The target was a ribosome-associated YjgA family protein from Gammaproteobacteria.

Target sequence: MNLTKTNLTKVPLDDSLLEAVELAQRLQKEARRRQLQYIGKLLRGIDVEPIREALDKIENKHNQQQAILQKLEILRDELIEQGDTALTDLLNDYPAADRQQLRNLIRMAQKEKAQNKPLKAYREIYQVLKDLILSD

Starting nanobody, numbered sequentially along the chain: QVQLQESGGGLVQSGGSLRLSCAASRNISNFFPIGWYRQAPGNQRELVASILTPTIINYVDSVKGRFTISRDIAENTVYLQMNSLNPEDTAVYYCKGSLFSDGRKTTYWGKGTQVTVSS

Here is the predicted structure of the unmutated complex.
Amino acid sequence: MNLTKTNLTKVPLDDSLLEAVELAQRLQKEARRRQLQYIGKLLRGIDVEPIREALDKIENKHNQQQAILQKLEILRDELIEQGDTALTDLLNDYPAADRQQLRNLIRMAQKEKAQNKPLKAYREIYQVLKDLILSD
Amino acid sequence: QVQLQESGGGLVQSGGSLRLSCAASRNISNFFPIGWYRQAPGNQRELVASILTPTIINYVDSVKGRFTISRDIAENTVYLQMNSLNPEDTAVYYCKGSLFSDGRKTTYWGKGTQVTVSS
């Protein structure tokens, strides 16, 4: 039941049902339980198969994105370990990447690690990769 | 052992079409990414088209609208349909895929297939 507004628009809900679901997501405990019972009554009057199909798509897309995030950690570690070699390989796959930005971040992350400093550049590389690879 | 094998290259007249195939020895759903690259004489190898996820597909601008990358999971094969070919498309076309295992990325290349577009 916990969906973002964007994902909720992808579920084929009429106006009454959409309002009921949005309210339930804001409620807690007894009020939430009561609202879920009301939603159950509304669902008995409609064909729920299109709703179920939309929810399955959302769940599958979420799982795929989570698996990608784990791969981004590996890519970041390779960039820091291998430097320009890994950067060139990355740019072959993602030509939109900013080579100079990433080269600078890699050098800073290597320096942070060598000096046992806070891992600011290390974390920033991950975010750059995430924006590059998962942006629409 | 992971293998990528290209086929379908050849000589074609300008405006013609070719379909390249890349047969994989591993489930093609496991590659992140898998796609096509090309290298013209005197140039560096460049991305043509890649499948990152079933919903995220990248093309270089010069081939958009003319080339289509697709895959057949049952056949473990990635295809590149090339339409409206012109002489600038002449290159060796390579299949490339990356697998993630044991905390490492390993990248595999095919041997390449020649595509020659005559005017």

All structures and binding effects described here were predicted by computation, and none was measured in the laboratory.

## Trial 1: F32Y

In the starting design, F32 in the binder's CDR1 packed against I68 and K71 on a target helix. The F32Y substitution was predicted to reduce affinity, and the starting design was retained. No reliable binding pose emerged for the variant. Tyrosine differs from phenylalanine only by a hydroxyl, so this polar group may have been poorly accommodated at the tip of the ring.

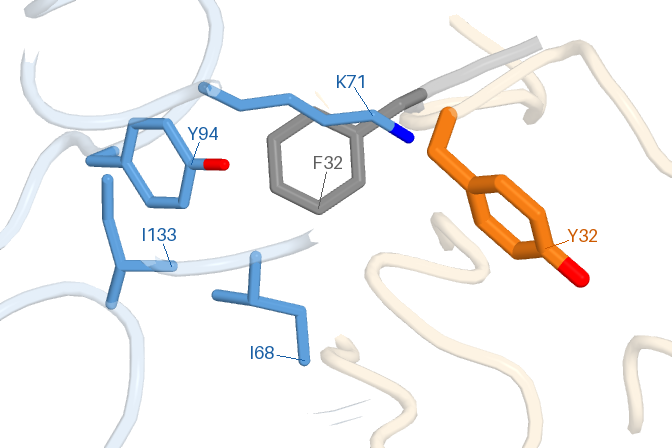
The F32Y site with target residues I68, K71, Y94 and I133; in the close-ups, the old side chain is gray, the new one orange and the target's residues blue. These views use one predicted model apiece and draw its polar contacts as dashes; only those that persist from model to model count as bonds in the text.

## Trial 2: P54D

P54, in CDR2, only grazed the target's Q64. The modelled interaction of the P54D variant gained strength over the starting design, making it the best design so far. D54 touched Q64 just as lightly, so the contacts did not explain the gain. Removing proline's backbone constraint may have helped the loop settle, or an acidic group may have suited this peripheral position.

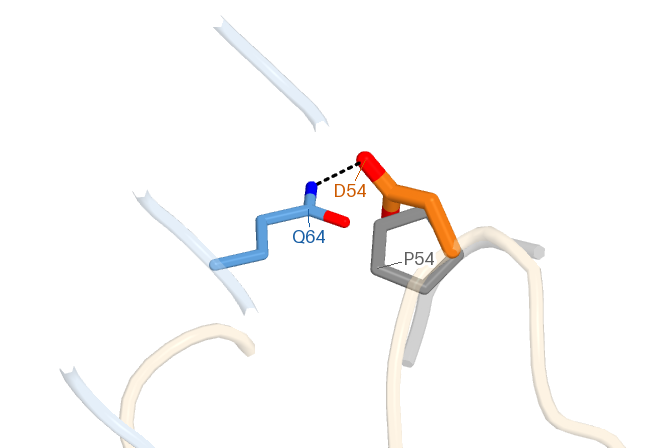
The P54D mutation beside Q64 of the target.

## Trial 3: F100N

F100, in CDR3, lay against the target's helical residues K71, I74 and L75. For the F100N variant, the predicted affinity declined sharply, and the mutation was discarded. The complex could not be modelled with confidence. Isoleucine, leucine and the aliphatic stem of lysine together offer a largely nonpolar surface, which a short, polar asparagine was probably ill suited to cover.

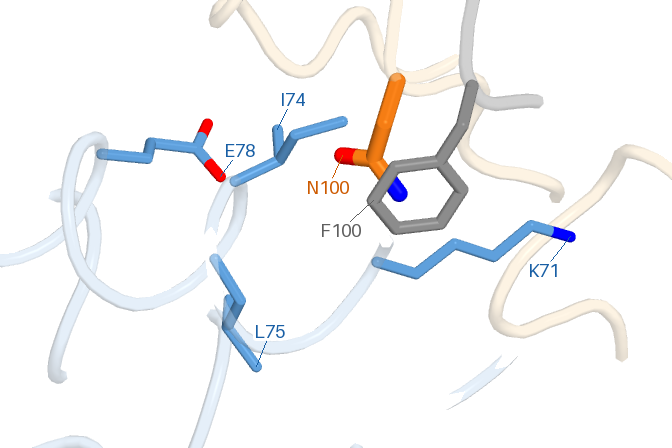
The F100N site with K71, I74, L75 and E78 of the target.

## Trial 4: K96P

K96, at the base of CDR3, formed a salt bridge with the target's D93 in the best design so far. The K96P substitution greatly reduced the computed affinity and was not kept. The variant had no dependable pose. Proline removes the positive charge and also restricts the backbone, and either effect could have accounted for the loss.

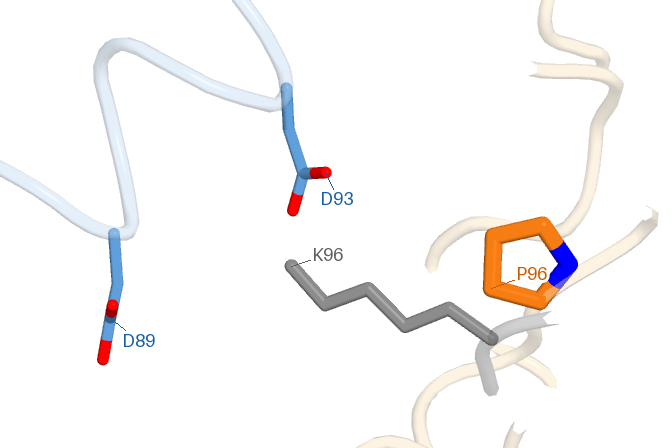
The K96P site with the target's D89 and D93.

## Trial 5: D54E

The D54E mutation lengthened the acidic CDR2 side chain that brushed the target's Q64. The predicted interaction kept about the strength of the best design so far, so D54 remained. E54 likewise made only marginal contact with Q64. The position appeared insensitive to the exact reach of its carboxylate, as might be expected at the edge of an interface.

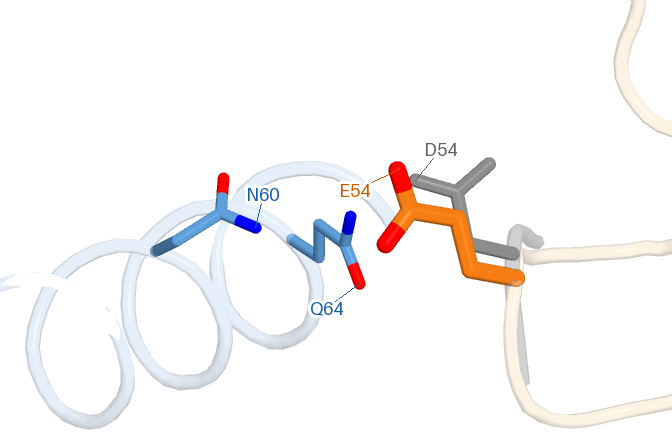
The D54E mutation near target residues N60 and Q64.

## Trial 6: F100A

The F100A mutation reduced the CDR3 ring that covered the target's K71, I74 and L75 to a methyl group. The predicted affinity declined, and F100 was retained.

A100 scarcely reached I74, and the surrounding interface shifted. The binder's N30 gained a backbone hydrogen bond to K71, and its L52 moved from the target's Y94 to I68. The binder's F32 lost its packing against I68, as did its K105 against L75. The new contacts apparently did not make up for the lost packing.

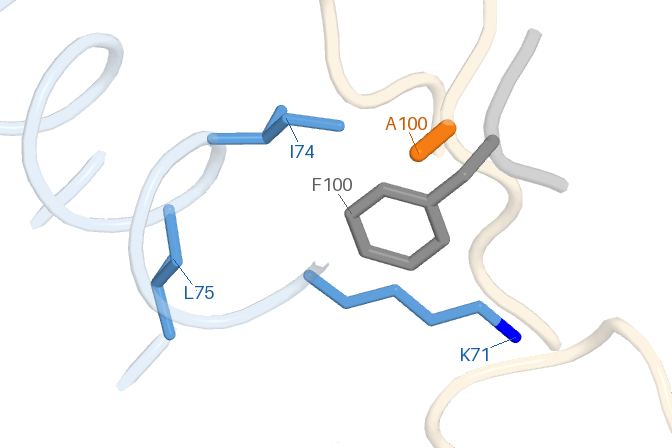
The F100A mutation with the target's K71, I74 and L75.

## Trial 7: F100Y

The F100Y mutation added a hydroxyl to the ring resting on the target's K71, I74 and L75. The substitution was essentially neutral with respect to predicted affinity and was not adopted. Y100 packed against the same residues as F100. The shared ring presumably preserved the fit, while the hydroxyl brought no evident benefit or penalty.

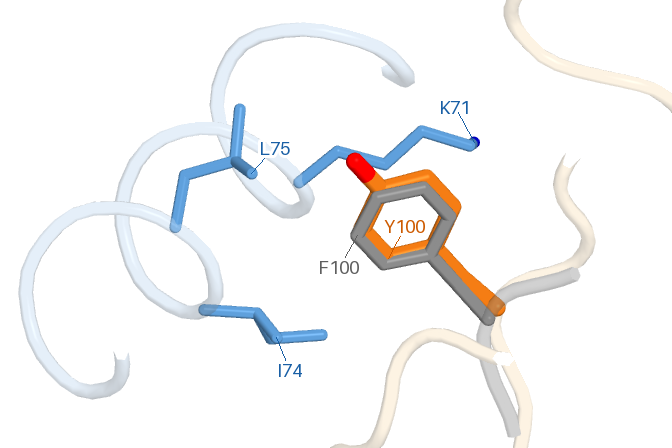
The F100Y mutation with K71, I74 and L75 of the target.

## Trial 8: F100Q

In F100Q, a flexible amide side chain replaced the ring that contacted the target's K71, I74 and L75. The modelled interaction roughly matched the strength of the best design so far, which stayed unchanged.

Q100 packed against K71 and I74 and hydrogen-bonded to the backbone of K71. Elsewhere in the binder, N30 gained a backbone hydrogen bond to K71, F32 reached L72, and N58 bonded to the backbone of D93. The binder's L52 lost contact with Y94, and its K105 with L75. Glutamine is a methylene longer than asparagine, which may have let it retain some packing while satisfying its amide, with the other new contacts helping to offset the losses.

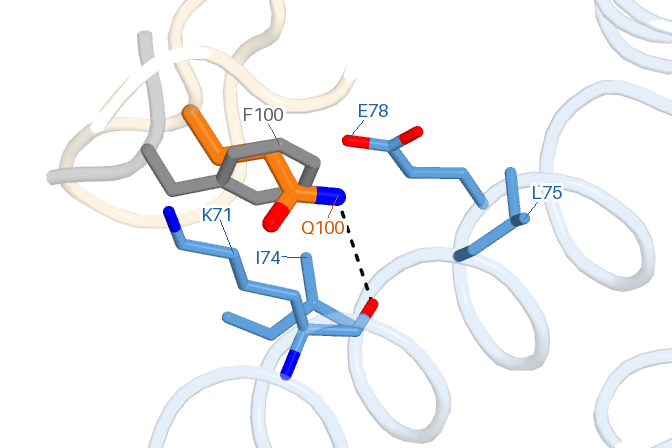
The F100Q mutation with target residues K71, I74, L75 and E78.

## Trial 9: K105Y

K105, in CDR3, packed against the target's L75 and engaged E78 through both a backbone hydrogen bond and a salt bridge. For the K105Y variant, the computed affinity fell steeply, and the lysine was kept. No convincing pose was obtained. Tyrosine cannot form the salt bridge, and its rigid ring may have fitted poorly where a flexible chain had lain along L75.

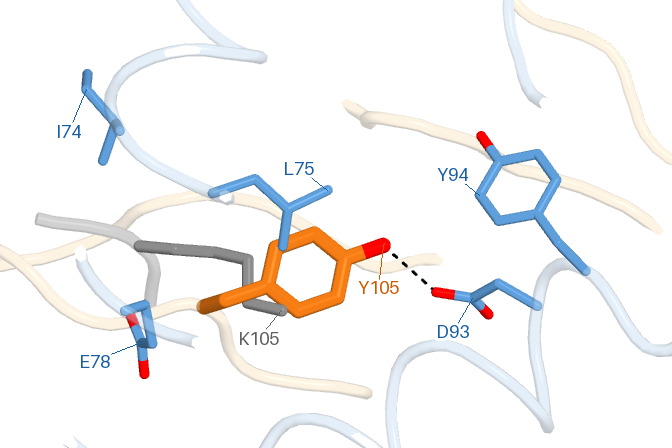
The K105Y site with the target's I74, L75, E78, D93 and Y94.

## Trial 10: F100K

The F100K mutation introduced a positive charge in place of the ring packed against the target's K71, I74 and L75. The substitution was predicted to reduce affinity severely and was rejected. The variant's placement on the target was uncertain. Although lysine is long enough to offer some packing, its charge would have sat near the target's own K71 and beside nonpolar side chains, both plausibly unfavorable.

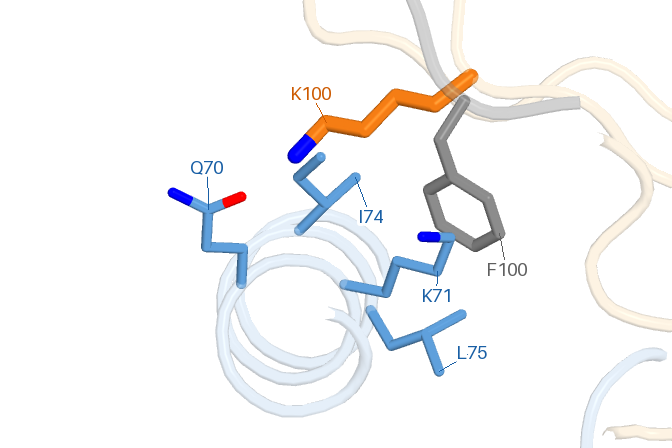
The F100K variant laid onto the earlier design's pose, with target residues Q70, K71, I74 and L75.

## Trial 11: F100P

The F100P mutation exchanged the same aromatic contact with the target's K71, I74 and L75 for proline. The predicted interaction lost much of its strength against the best design so far, and F100 stayed. Modelling gave no trustworthy pose. Proline is nonpolar, but it probably lacked the reach to cover this surface and may also have distorted CDR3.

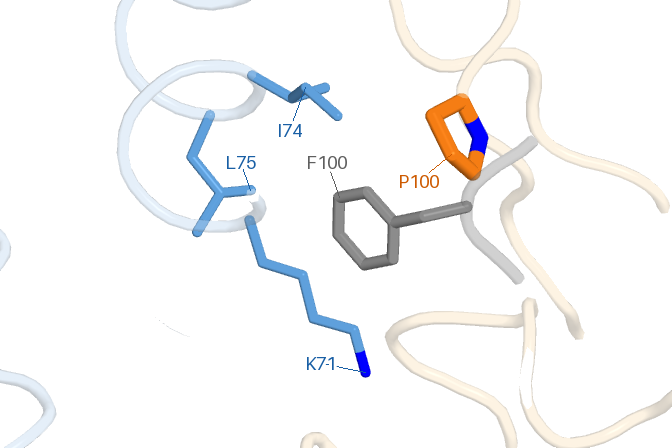
The F100P site with the target's K71, I74 and L75.

## Trial 12: K105N

The K105N mutation shortened and neutralized the CDR3 residue that lay along the target's L75 and paired with E78. The predicted affinity declined markedly, so the mutation was dropped. A bound arrangement could not be confidently assigned. Asparagine and tyrosine differ greatly in size, and their similar outcomes suggested that the position depended on lysine's charge, its long flexible stem, or both.

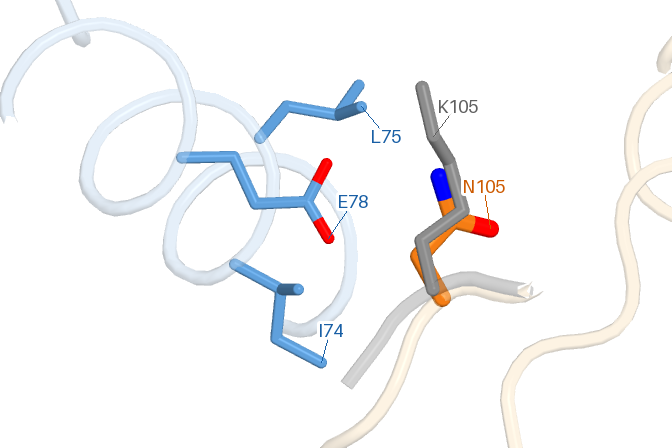
The K105N variant laid onto the earlier design's pose, with I74, L75 and E78 of the target.

## Trial 13: F100T

In F100T, a small, branched side chain took the place of the ring on the target's K71, I74 and L75. The substitution strongly reduced the modelled affinity and was not carried forward. Again there was no reliable pose. Like asparagine, threonine may have brought a polar group to a nonpolar surface without the length to pack well, which could explain why both fared worse than alanine.

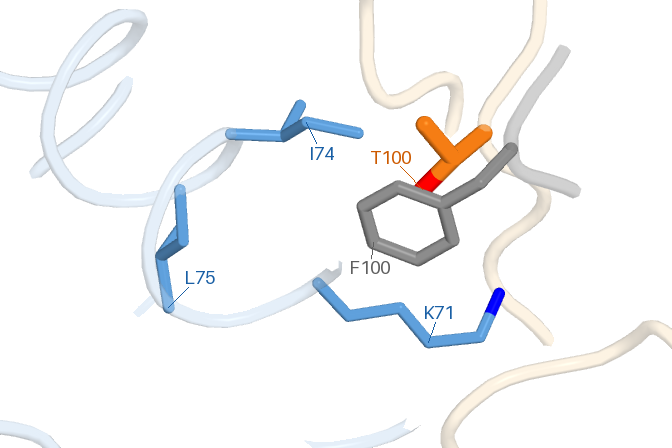
The F100T site with target residues K71, I74 and L75.

## Trial 14: F32W

The F32W mutation enlarged the CDR1 ring that packed against the target's I68 and K71. The predicted interaction gained strength, and the variant, P54D+F32W, became the best design so far.

W32 kept the contact with K71 and exchanged I68 for I133, near the target's C-terminus. The broad indole probably bridged these separate helical segments better than a phenyl ring could. This also suggested that tyrosine's difficulty had come from the placement of its hydroxyl rather than from added bulk.

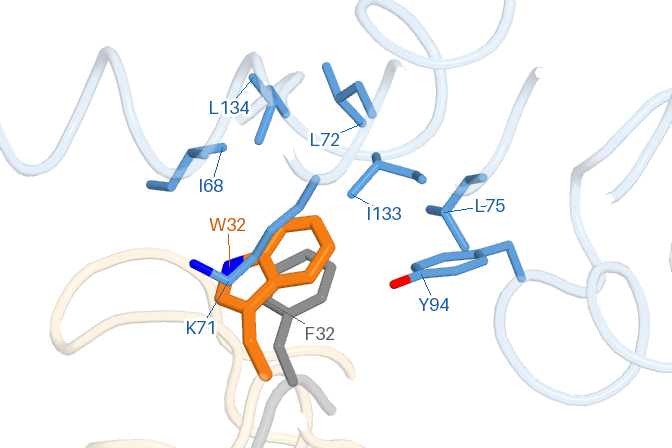
The F32W mutation with the target's I68, K71, L72, L75, Y94, I133 and L134.

## Trial 15: F100E

The F100E mutation, made in the design carrying W32 and D54, put a carboxylate where the ring met the target's K71, I74 and L75. The computed affinity fell sharply, and F100 was retained. The variant yielded no credible pose. Glutamate is close in shape to the tolerated glutamine, so the cost of placing a charge against I74 and L75 probably outweighed any attraction to K71.

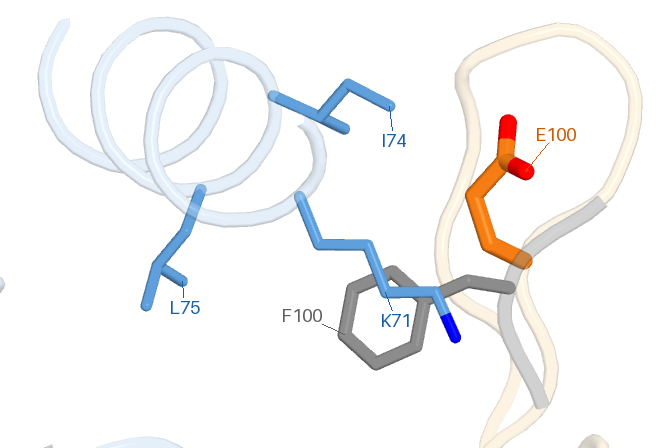
The F100E site with K71, I74 and L75 of the target.

## Trial 16: L52N

L52, in CDR2, packed against Y94 in a loop of the target. The L52N substitution was predicted to enhance affinity and was adopted. N52 formed a hydrogen bond to Y94 in place of the nonpolar contact. Asparagine is similar to leucine in shape, so it could probably occupy the same space while giving the tyrosine a polar partner.

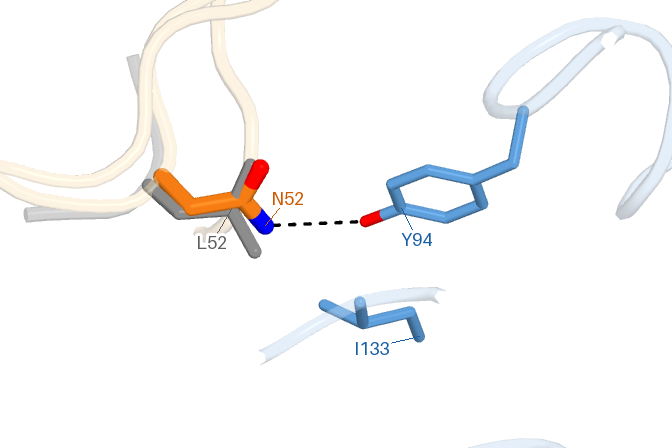
The L52N mutation with the target's Y94 and I133.

## The resulting design

The best design overall was F32W+L52N+P54D. Its predicted binding was far better than that of the starting nanobody, although the modelled interface was only moderately confident.

Final sequence: QVQLQESGGGLVQSGGSLRLSCAASRNISNFWPIGWYRQAPGNQRELVASINTDTIINYVDSVKGRFTISRDIAENTVYLQMNSLNPEDTAVYYCKGSLFSDGRKTTYWGKGTQVTVSS

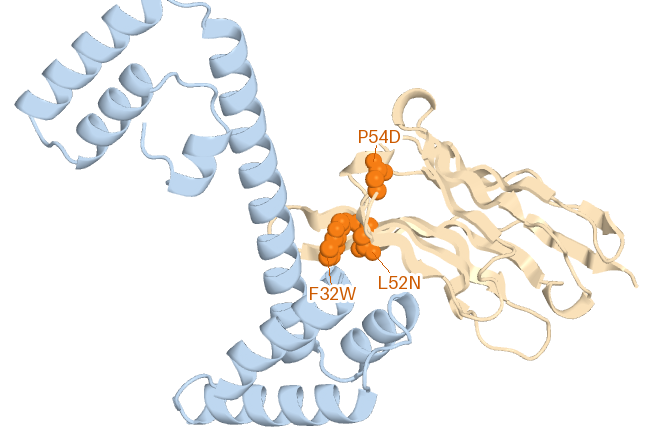
The whole final complex, with the target in pale blue, the binder in pale orange and the side chains that differ from the start as orange spheres.

## What the predictions favored

On the target's K71, I74 and L75, the predictions favored a large, uncharged side chain at binder position 100. Phenylalanine and tyrosine served about equally, as did glutamine with rearranged contacts, whereas short side chains, proline and either charge were disfavored. At position 32, tryptophan spanning the target's K71 and I133 was preferred to phenylalanine, and tyrosine was the poorest of the three.

Near the target's acidic residues, the predictions favored keeping both CDR3 lysines. In the final model, K96 paired with D93 and hydrogen-bonded to N92, while K105 packed against L75 and held its backbone hydrogen bond to E78, though no longer the salt bridge. Proline at 96 and tyrosine or asparagine at 105 were substitutions to avoid.

In CDR2, the predictions favored asparagine at 52, able to hydrogen-bond to the target's Y94, and an acidic residue over proline at the peripheral position 54. The remaining contacts came from binder residues that were never varied: I56 against L134, and the framework residues Y37 against N92 and D93, R45 against N92, and L47 against P95.